Student: Which surface does this nanobody cover on Trypanosoma heat shock protein 67Bb?

Target: MPLNYDQMVDLVNRNQSGESHIPIIDVRGEDEVSDTGMIPTAVNVPLNELADAVHLKDSAFAEKYGSEKPEKSKPVVLYCLKGMRAEKAREVLEQEGYTAINTYPGSWEEWSAHH

Starting nanobody: QVQLQESGGGLVQPGGSLRLSCAASGSIALVPRMGWYRQAPGKQREQVATIQINGKAYYADSVKGRFTISRDNAKNTVYLQMNSLKPEDTAVYYCNAQYYDPSNIQRSSWGQGTQVTVSS

Modelled complex:
């Protein structure tokens, strides 16, 4: 399900407080994230690495990306710059057996405009 | 701006000890994680140790039992106590911090690196 900005703010606040542990993945390229930053509590897994990343053992994923690998049956939220790569990422994760995939279509463009 | 200032590197004999420190300063709201990475000539940078704001630490297998990471949250400073140093520990050691700025943006910053040389 697509999330709007207010829902993303609520999710980020709940992740920061420990009330939620829903992974947020920024699928932009590493150079983009290095240049702009990213949404709080997010981790960067570039779209072109995403399929390989979810095949890593849990410990290897955590070491490489700095967060626990999302479980296939539990919620995950995807975003990018403007939403298009997030939709591609959703398709990648669906093919890998993920069943609770959400997107933030407003993505970095919308987030940064409010911050 | 966030700046990371490293200190404590140097030349030491095998079996010796060094203590690295790294202070983060600038426009910081919170620093959820800090850590140390190292890079030897001709090799890829590797994680040495990281520590979360709650004190939970992670170590590379090659340094477990010899290195201890700690942090002072009030000073946004991370330390690496390196004991029983070996020639294979020779590298440039880089400090990293993942932080939230006052505008609610997650960012990462790296230090310039400090040389550690373990040689007879």
């Amino acid at each position: 399900m697509p999330l709007n900005y207010d829902q993303m703010v609520d999710l980020v606040n709940r992740n920061q407080s420990g009330e939620s542990h829903i992974p947020i993945i920024d699928v932009r390229g590493e150079d983009e994230v290095s240049d702009t930053g990213m949404i709080p509590t997010a981790v960067n897994v570039p779209l072109n690495e995403l399929a390989d990343a979810v095949h890593l053992k849990d410990s290897a994923f955590a070491e490489k990306y700095g967060s626990e690998k999302p479980e296939k049956s539990k919620p995950v939220v995807l975003y990018c710059l403007k939403g298009m790569r997030a939709e591609k990422a959703r398709e990648v994760l669906e093919q890998e057996g993920y069943t609770a995939i959400n997107t933030y279509p407003g993505s970095w463009e919308e987030w940064s405009a409010h911050h | 701006q966030v700046q990371l200032q490293e200190s404590g590197g140097g030349l030491v004999q095998p079996g010796g000890s060094l203590r690295l420190s790294c202070a983060a300063s600038g426009s910081i709201a919170l620093v959820p994680r800090m850590g140390w990475y190292r890079q030897a000539p001709g090799k890829q940078r590797e994680q040495v140790a990281t520590i979360q704001i709650n004190g939970k630490a992670y170590y590379a297998d090659s340094v477990k039992g010899r290195f201890t990471i700690s942090r002072d949250n009030a000073k946004n400073t991370v330390y690496l106590q390196m004991n029983s140093l070996k020639p294979e520990d020779t590298a440039v050691y880089y400090c990293n911090a993942q932080y939230y700025d006052p505008s609610n943006i997650q960012r990462s910053s790296w230090g310039q690196g400090t040389q550690v040389t373990v040689s007879s």

Tutor: Mainly the target's Thr36 to Ala42 stretch, largely loop, with neighbouring helix residues Gln16 and Trp108. The binder reaches these through CDR3, while CDR1 meets target Gly66. Numbering is sequential along each chain, rather than by an antibody scheme. All structures and binding outcomes here are computed estimates, and none has been measured.

Student: Binder Asn104, in CDR3, grazes target Gln16, Pro40, Trp111 and His115. Does N104M retain, exceed or fall short of the starting design's binding?

Tutor: It is predicted to fall far short, with no reliable pose. Despite its light contact, this position may suit a short polar side chain.

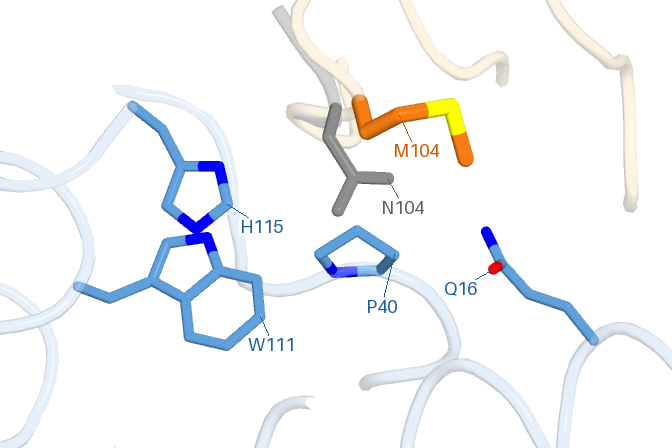
N104M beside target Gln16, Pro40, Trp111 and His115, with the old side chain gray, the new one orange and target residues blue. In every panel, a dashed line is a polar contact in that particular model; the text goes by what most predictions agree on, which may be fewer bonds.

Student: In CDR3, Pro102 makes no lasting contact, while Gln106 packs against target Met38 and hydrogen-bonds to the backbone of Met38, Ile39 and Ala42. Does P102R with Q106E make a weaker binder?

Tutor: Yes, much weaker in the prediction, with no dependable placement. Glutamate cannot donate hydrogen bonds as glutamine does, and losing proline may loosen the loop; either could be responsible.

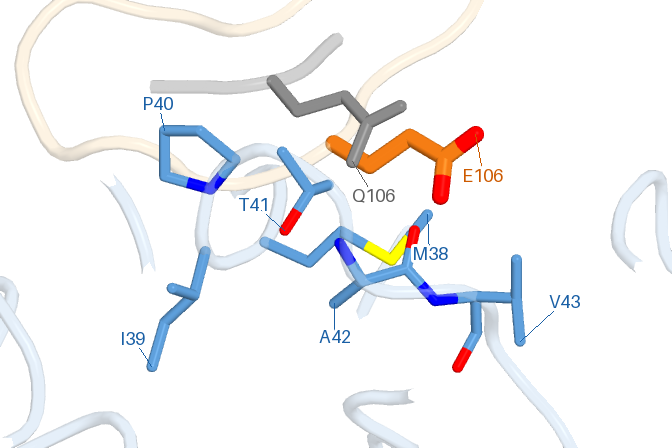
Q106E beside target Met38 through Val43.

Student: CDR3's Arg107 hydrogen-bonds to the target's Thr36 backbone. Would R107D, with N104V at the lightly touching position 104, compromise the hold?

Tutor: Yes, likely severely, and the binding mode becomes uncertain. Aspartate may be unwelcome near target Asp35, but valine also removes an amide, so the cause is unresolved.

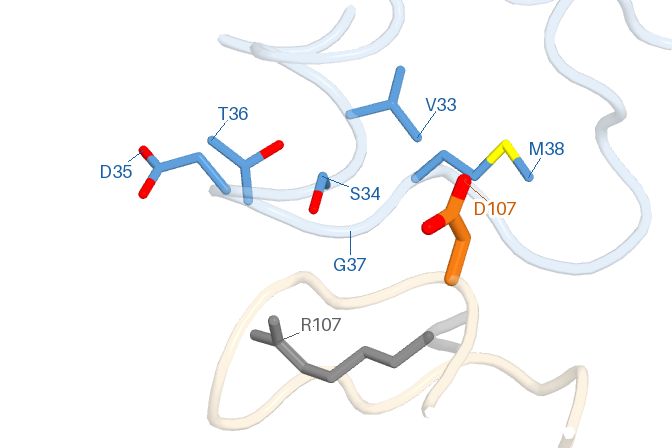
R107D beside target Val33 through Met38.

Student: In CDR3, Tyr100 rests against target Gln16 and Pro40, and Ser103 brushes His115. Would Y100G with S103N outcompete the starting design?

Tutor: No, it would plausibly lose badly; no convincing complex emerges. Glycine removes packing and adds flexibility, though the serine mutation may contribute.

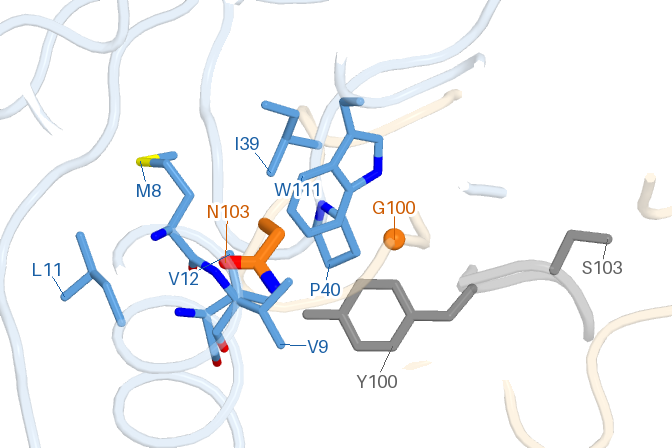
Y100G and S103N, with target Val12, Ile39, Pro40 and Trp111.

Student: CDR1's Arg33 packs against target Gly66 and bonds to its backbone, and Ser103 has that faint His115 contact. Does R33K with S103K make the binder stick better?

Tutor: Yes, predicted binding improves, making this the current lead. The lysines only skim their respective partners, but binder Asn104 gains a hydrogen bond to target Gln16. CDR3 may sit better, though neither mutation can take the credit alone.

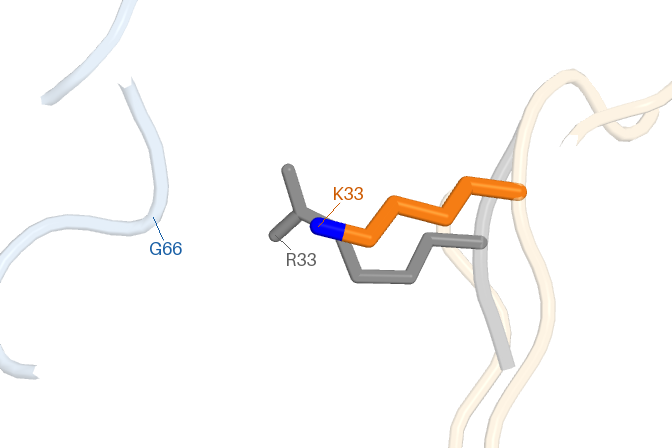
R33K beside target Gly66.

Student: CDR2's Asn54 has no persistent target contact. Does N54D retain, exceed or fall short of the current lead's binding?

Tutor: It exceeds it in the prediction and is carried forward. Asp54 makes no persistent contact either, so the contacts leave this gain unexplained.

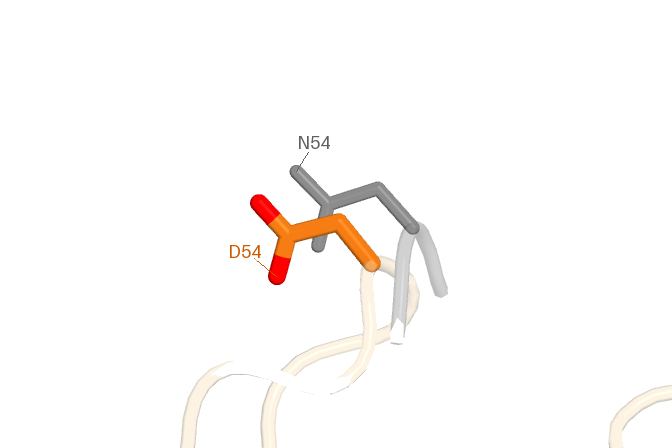
N54D, with no target residue close enough to draw.

Student: In the current lead, Lys33 hydrogen-bonds to the target's Gly66 backbone and Lys103 packs against His115. Does reverting both, K33R with K103S, weaken binding?

Tutor: Yes, predicted binding is weaker. Arg33 keeps the bond and adds packing, while Ser103 hardly reaches His115. Binder Gln106 also swaps a backbone partner, target Thr41 for Ile39. The lysine pair looks preferable, perhaps for its reach to His115.

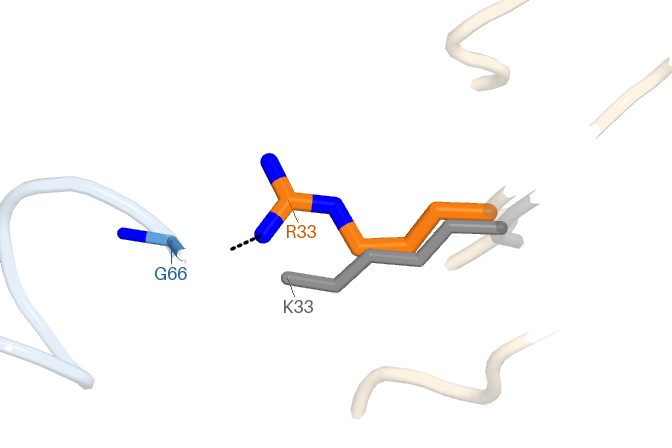
K33R beside target Gly66.

Student: Lys33 bonds to target Gly66, and Asn104 to target Gln16. Would K33Y with N104Q compromise the hold?

Tutor: Yes, it likely would. Tyr33 loses contact. Gln104 keeps the Gln16 bond, packs against target Pro40 and His115, and bonds through its backbone to Trp111. Those additions may not offset losing Gly66, or the longer amide may itself fit less well.

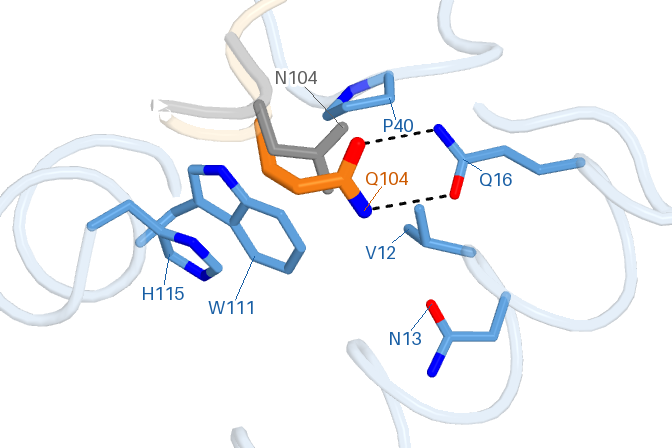
N104Q among target Gln16, Pro40, Trp111 and His115.

Student: Now that Asn104 bonds to target Gln16, would N104M outcompete the current lead?

Tutor: No, it would plausibly lose by a wide margin. Met104 packs against target Trp111 and His115 and makes a backbone bond to Trp111, but the Gln16 bond disappears, and binder Gln106 again trades Thr41 for Ile39. Greasy packing seems a poor substitute for the small amide.

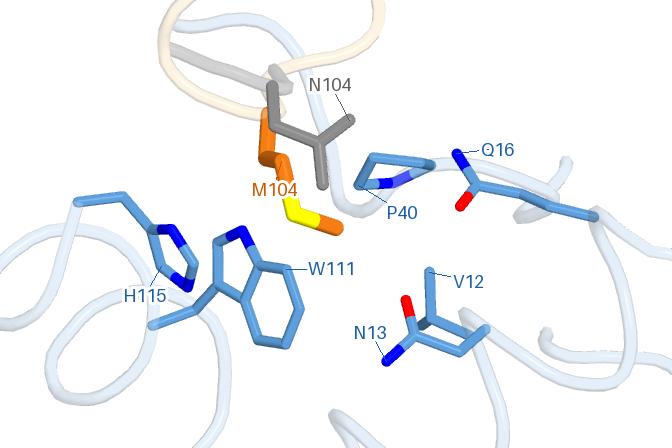
N104M among target Val12, Gln16, Trp111 and His115.

Student: Lys103 leans on target His115. Gln106 packs against target Met38 and Pro40 and bonds to the Met38, Thr41 and Ala42 backbone. Does K103S with Q106S make the binder stick better?

Tutor: No, predicted binding is far worse, without a trustworthy pose. Ser103 has been compatible with a pose before, which points toward Ser106, probably too short to span those backbone groups.

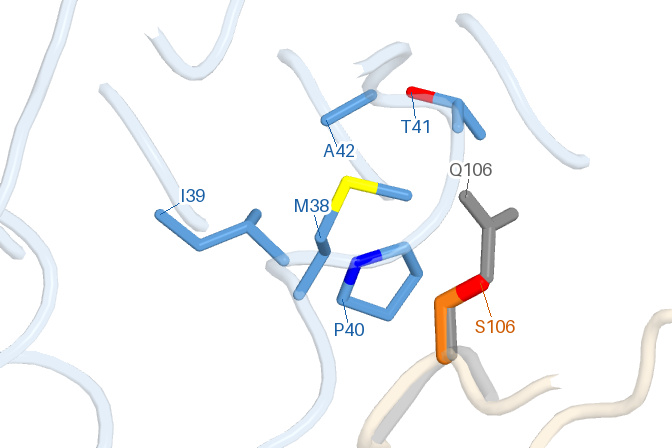
Q106S beside target Met38 through Ala42.

Student: CDR3's Ile105 nestles against target Gly37 and Trp108. Does I105N retain, exceed or fall short of the current lead's binding?

Tutor: It falls far short in the prediction, with no settled position on the target. A polar amide probably suits this nonpolar contact poorly.

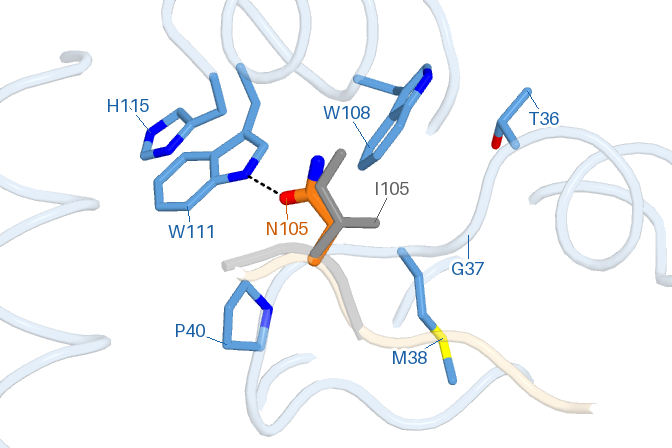
I105N near target Gly37, Met38 and Trp108.

Student: Tyr100 lies against target Gln16 and Pro40, and Lys103 against His115. Does Y100K with K103I make a weaker binder?

Tutor: Yes, it is predicted to be much weaker, and its placement is unreliable. Putting charge beside Pro40 or a branched residue at 103 could be costly; this trial cannot separate them.

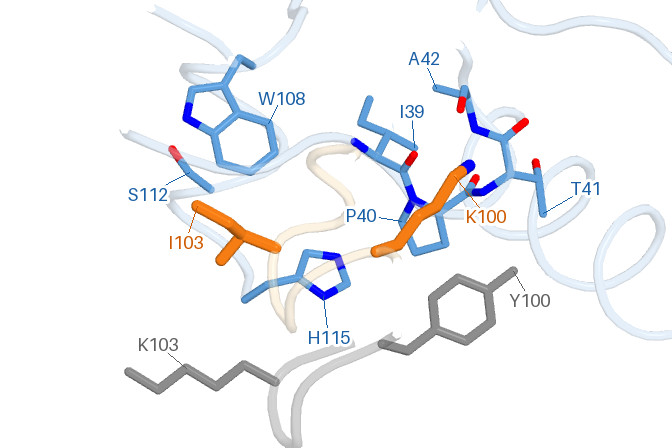
K103I and Y100K, with target Pro40, Trp108 and His115.

Student: Would I105L, at the contact with target Gly37 and Trp108, compromise the hold?

Tutor: Yes, likely severely; no credible pose remains. Leucine is just as large and similarly nonpolar, so isoleucine's branching next to the backbone seems to matter, for either fit or loop shape.

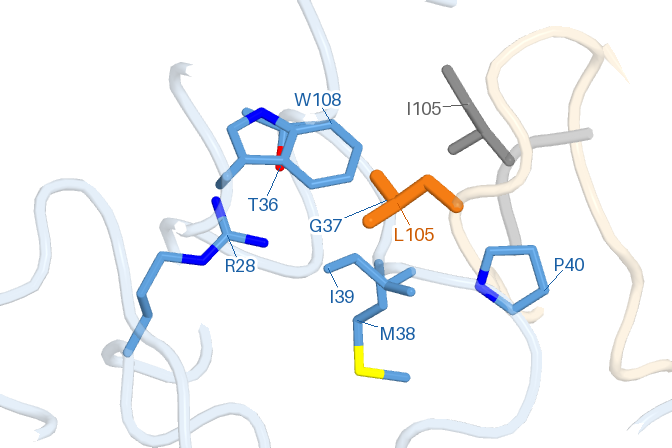
I105L near target Gly37, Pro40 and Trp108.

Student: Tyr100 packs against target Gln16 and Pro40. Would Y100F outcompete the current lead?

Tutor: No, it would plausibly lose heavily, lacking a well-defined pose. Only the hydroxyl is removed, and it has no evident hydrogen bond to the target, so the contacts don't explain this.

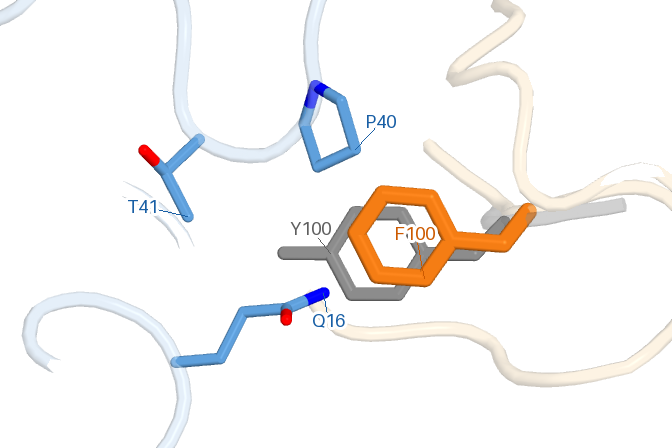
Y100F beside target Gln16, Pro40 and Thr41.

Student: Lys103 packs against target His115. Does K103H make the binder stick better?

Tutor: No, predicted binding is worse. His103 bonds to His115 through its backbone, but binder Asn104 loses its bond to target Gln16, and Gln106 its bond to Thr41. Lysine may help its neighbours stay aligned.

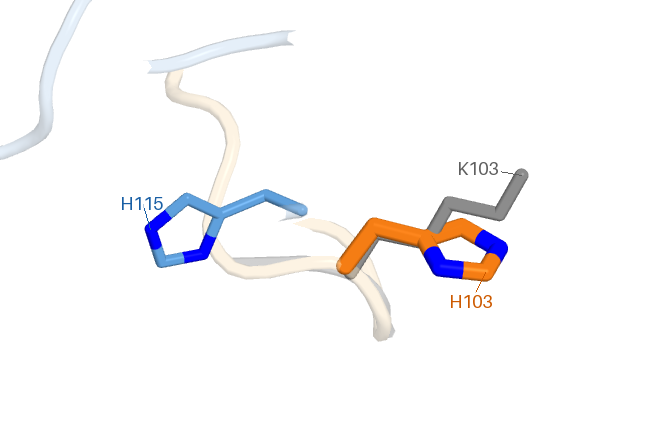
K103H beside target His115.

Student: Tyr100 touches target Gln16 and Pro40, and Asn104 bonds to Gln16. Does Y100P with N104W retain, exceed or fall short of the current lead's binding?

Tutor: It is expected to fall far short, with no clear binding mode. Proline could distort CDR3, and tryptophan could crowd a position that seems to prefer a small amide.

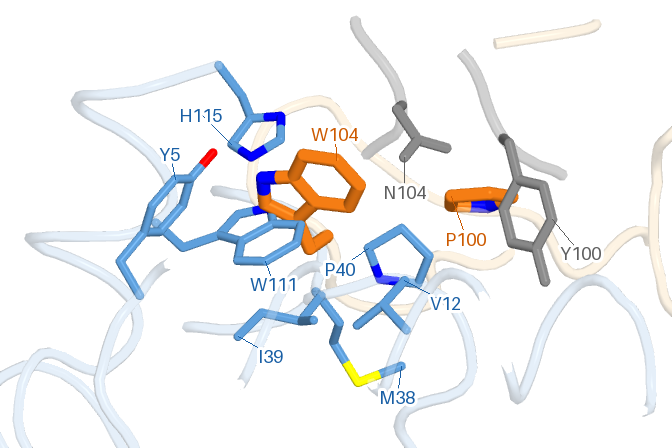
N104W and Y100P, with target Val12, Pro40, Trp111 and His115.

Student: CDR2's Tyr58 makes no steady contact, while Tyr100 packs against target Gln16 and Pro40. Does Y58L with Y100A make a weaker binder?

Tutor: No, a stronger one by prediction, and it becomes the current lead. The pose shifts: Leu58 packs against target Ala62, Ser67 and Glu68, while Ala100 keeps Pro40. Binder Pro32 now meets target Gln16, and binder Gln52 hydrogen-bonds to target His21.

In exchange, binder Asn104 and Arg107 lose their bonds to target Gln16 and Thr36, and framework Glu46 approaches the target's like-charged Glu63. The smaller side chains may together let CDR2 settle onto the target. Neither is tested alone, and the other replacements at 100 warn against assuming that smaller is enough.

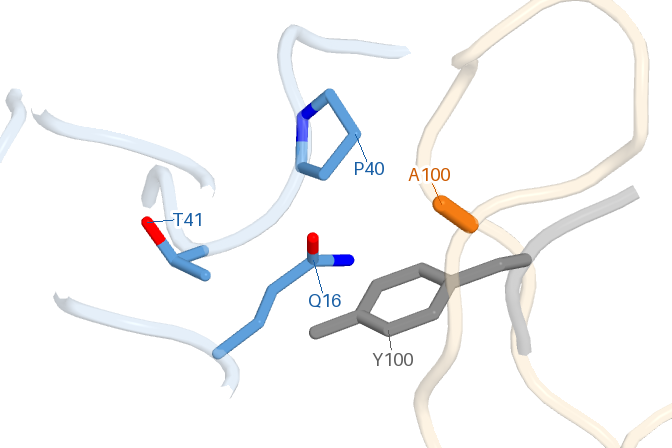
Y100A beside target Gln16, Pro40 and Thr41.

Student: Which design is best overall?

Tutor: That one, carrying R33K, N54D, Y58L, Y100A and S103K. Its predicted binding is far better than the start's, though its modelled interface is only moderately confident.

Final nanobody: QVQLQESGGGLVQPGGSLRLSCAASGSIALVPKMGWYRQAPGKQREQVATIQIDGKALYADSVKGRFTISRDNAKNTVYLQMNSLKPEDTAVYYCNAQYADPKNIQRSSWGQGTQVTVSS

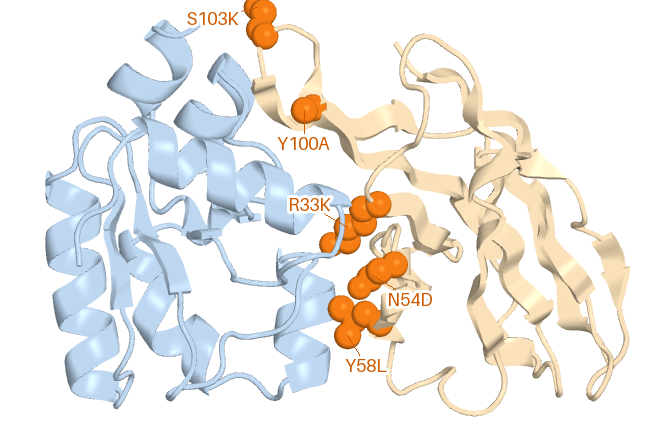
The whole final complex, with the target pale blue, the binder pale orange and side chains that differ from the start as orange spheres.

Student: What does this target want from a binder?

Tutor: The predictions favor a closely fitted CDR3. Ile105 supplies a branched nonpolar side chain against target Gly37 and Trp108, and Gln106 a long neutral amide for the backbone at Thr41 and Ala42, alongside its own backbone bond to Met38. Asparagine is preferred at binder position 104, by target Trp111, and lysine at 103, against His115. In CDR1, Lys33 offers a hydrogen-bond donor to target Gly66.

They also favor an engaged CDR2, with nonpolar Leu58 paired with a small Ala100 in CDR3. In that pose, binder Gln52 and Asp54 hydrogen-bond to target His21, binder Lys56 forms a salt bridge with target Glu68, and framework Asp61 bonds to target Ser59.

The predictions argue against leucine or asparagine at binder position 105, methionine at 104, histidine at 103 and phenylalanine at 100. Shortening or charging Gln106 also looks risky, though it is only tried alongside other mutations. Even a chemically similar replacement in this CDR3 can cost the modelled pose.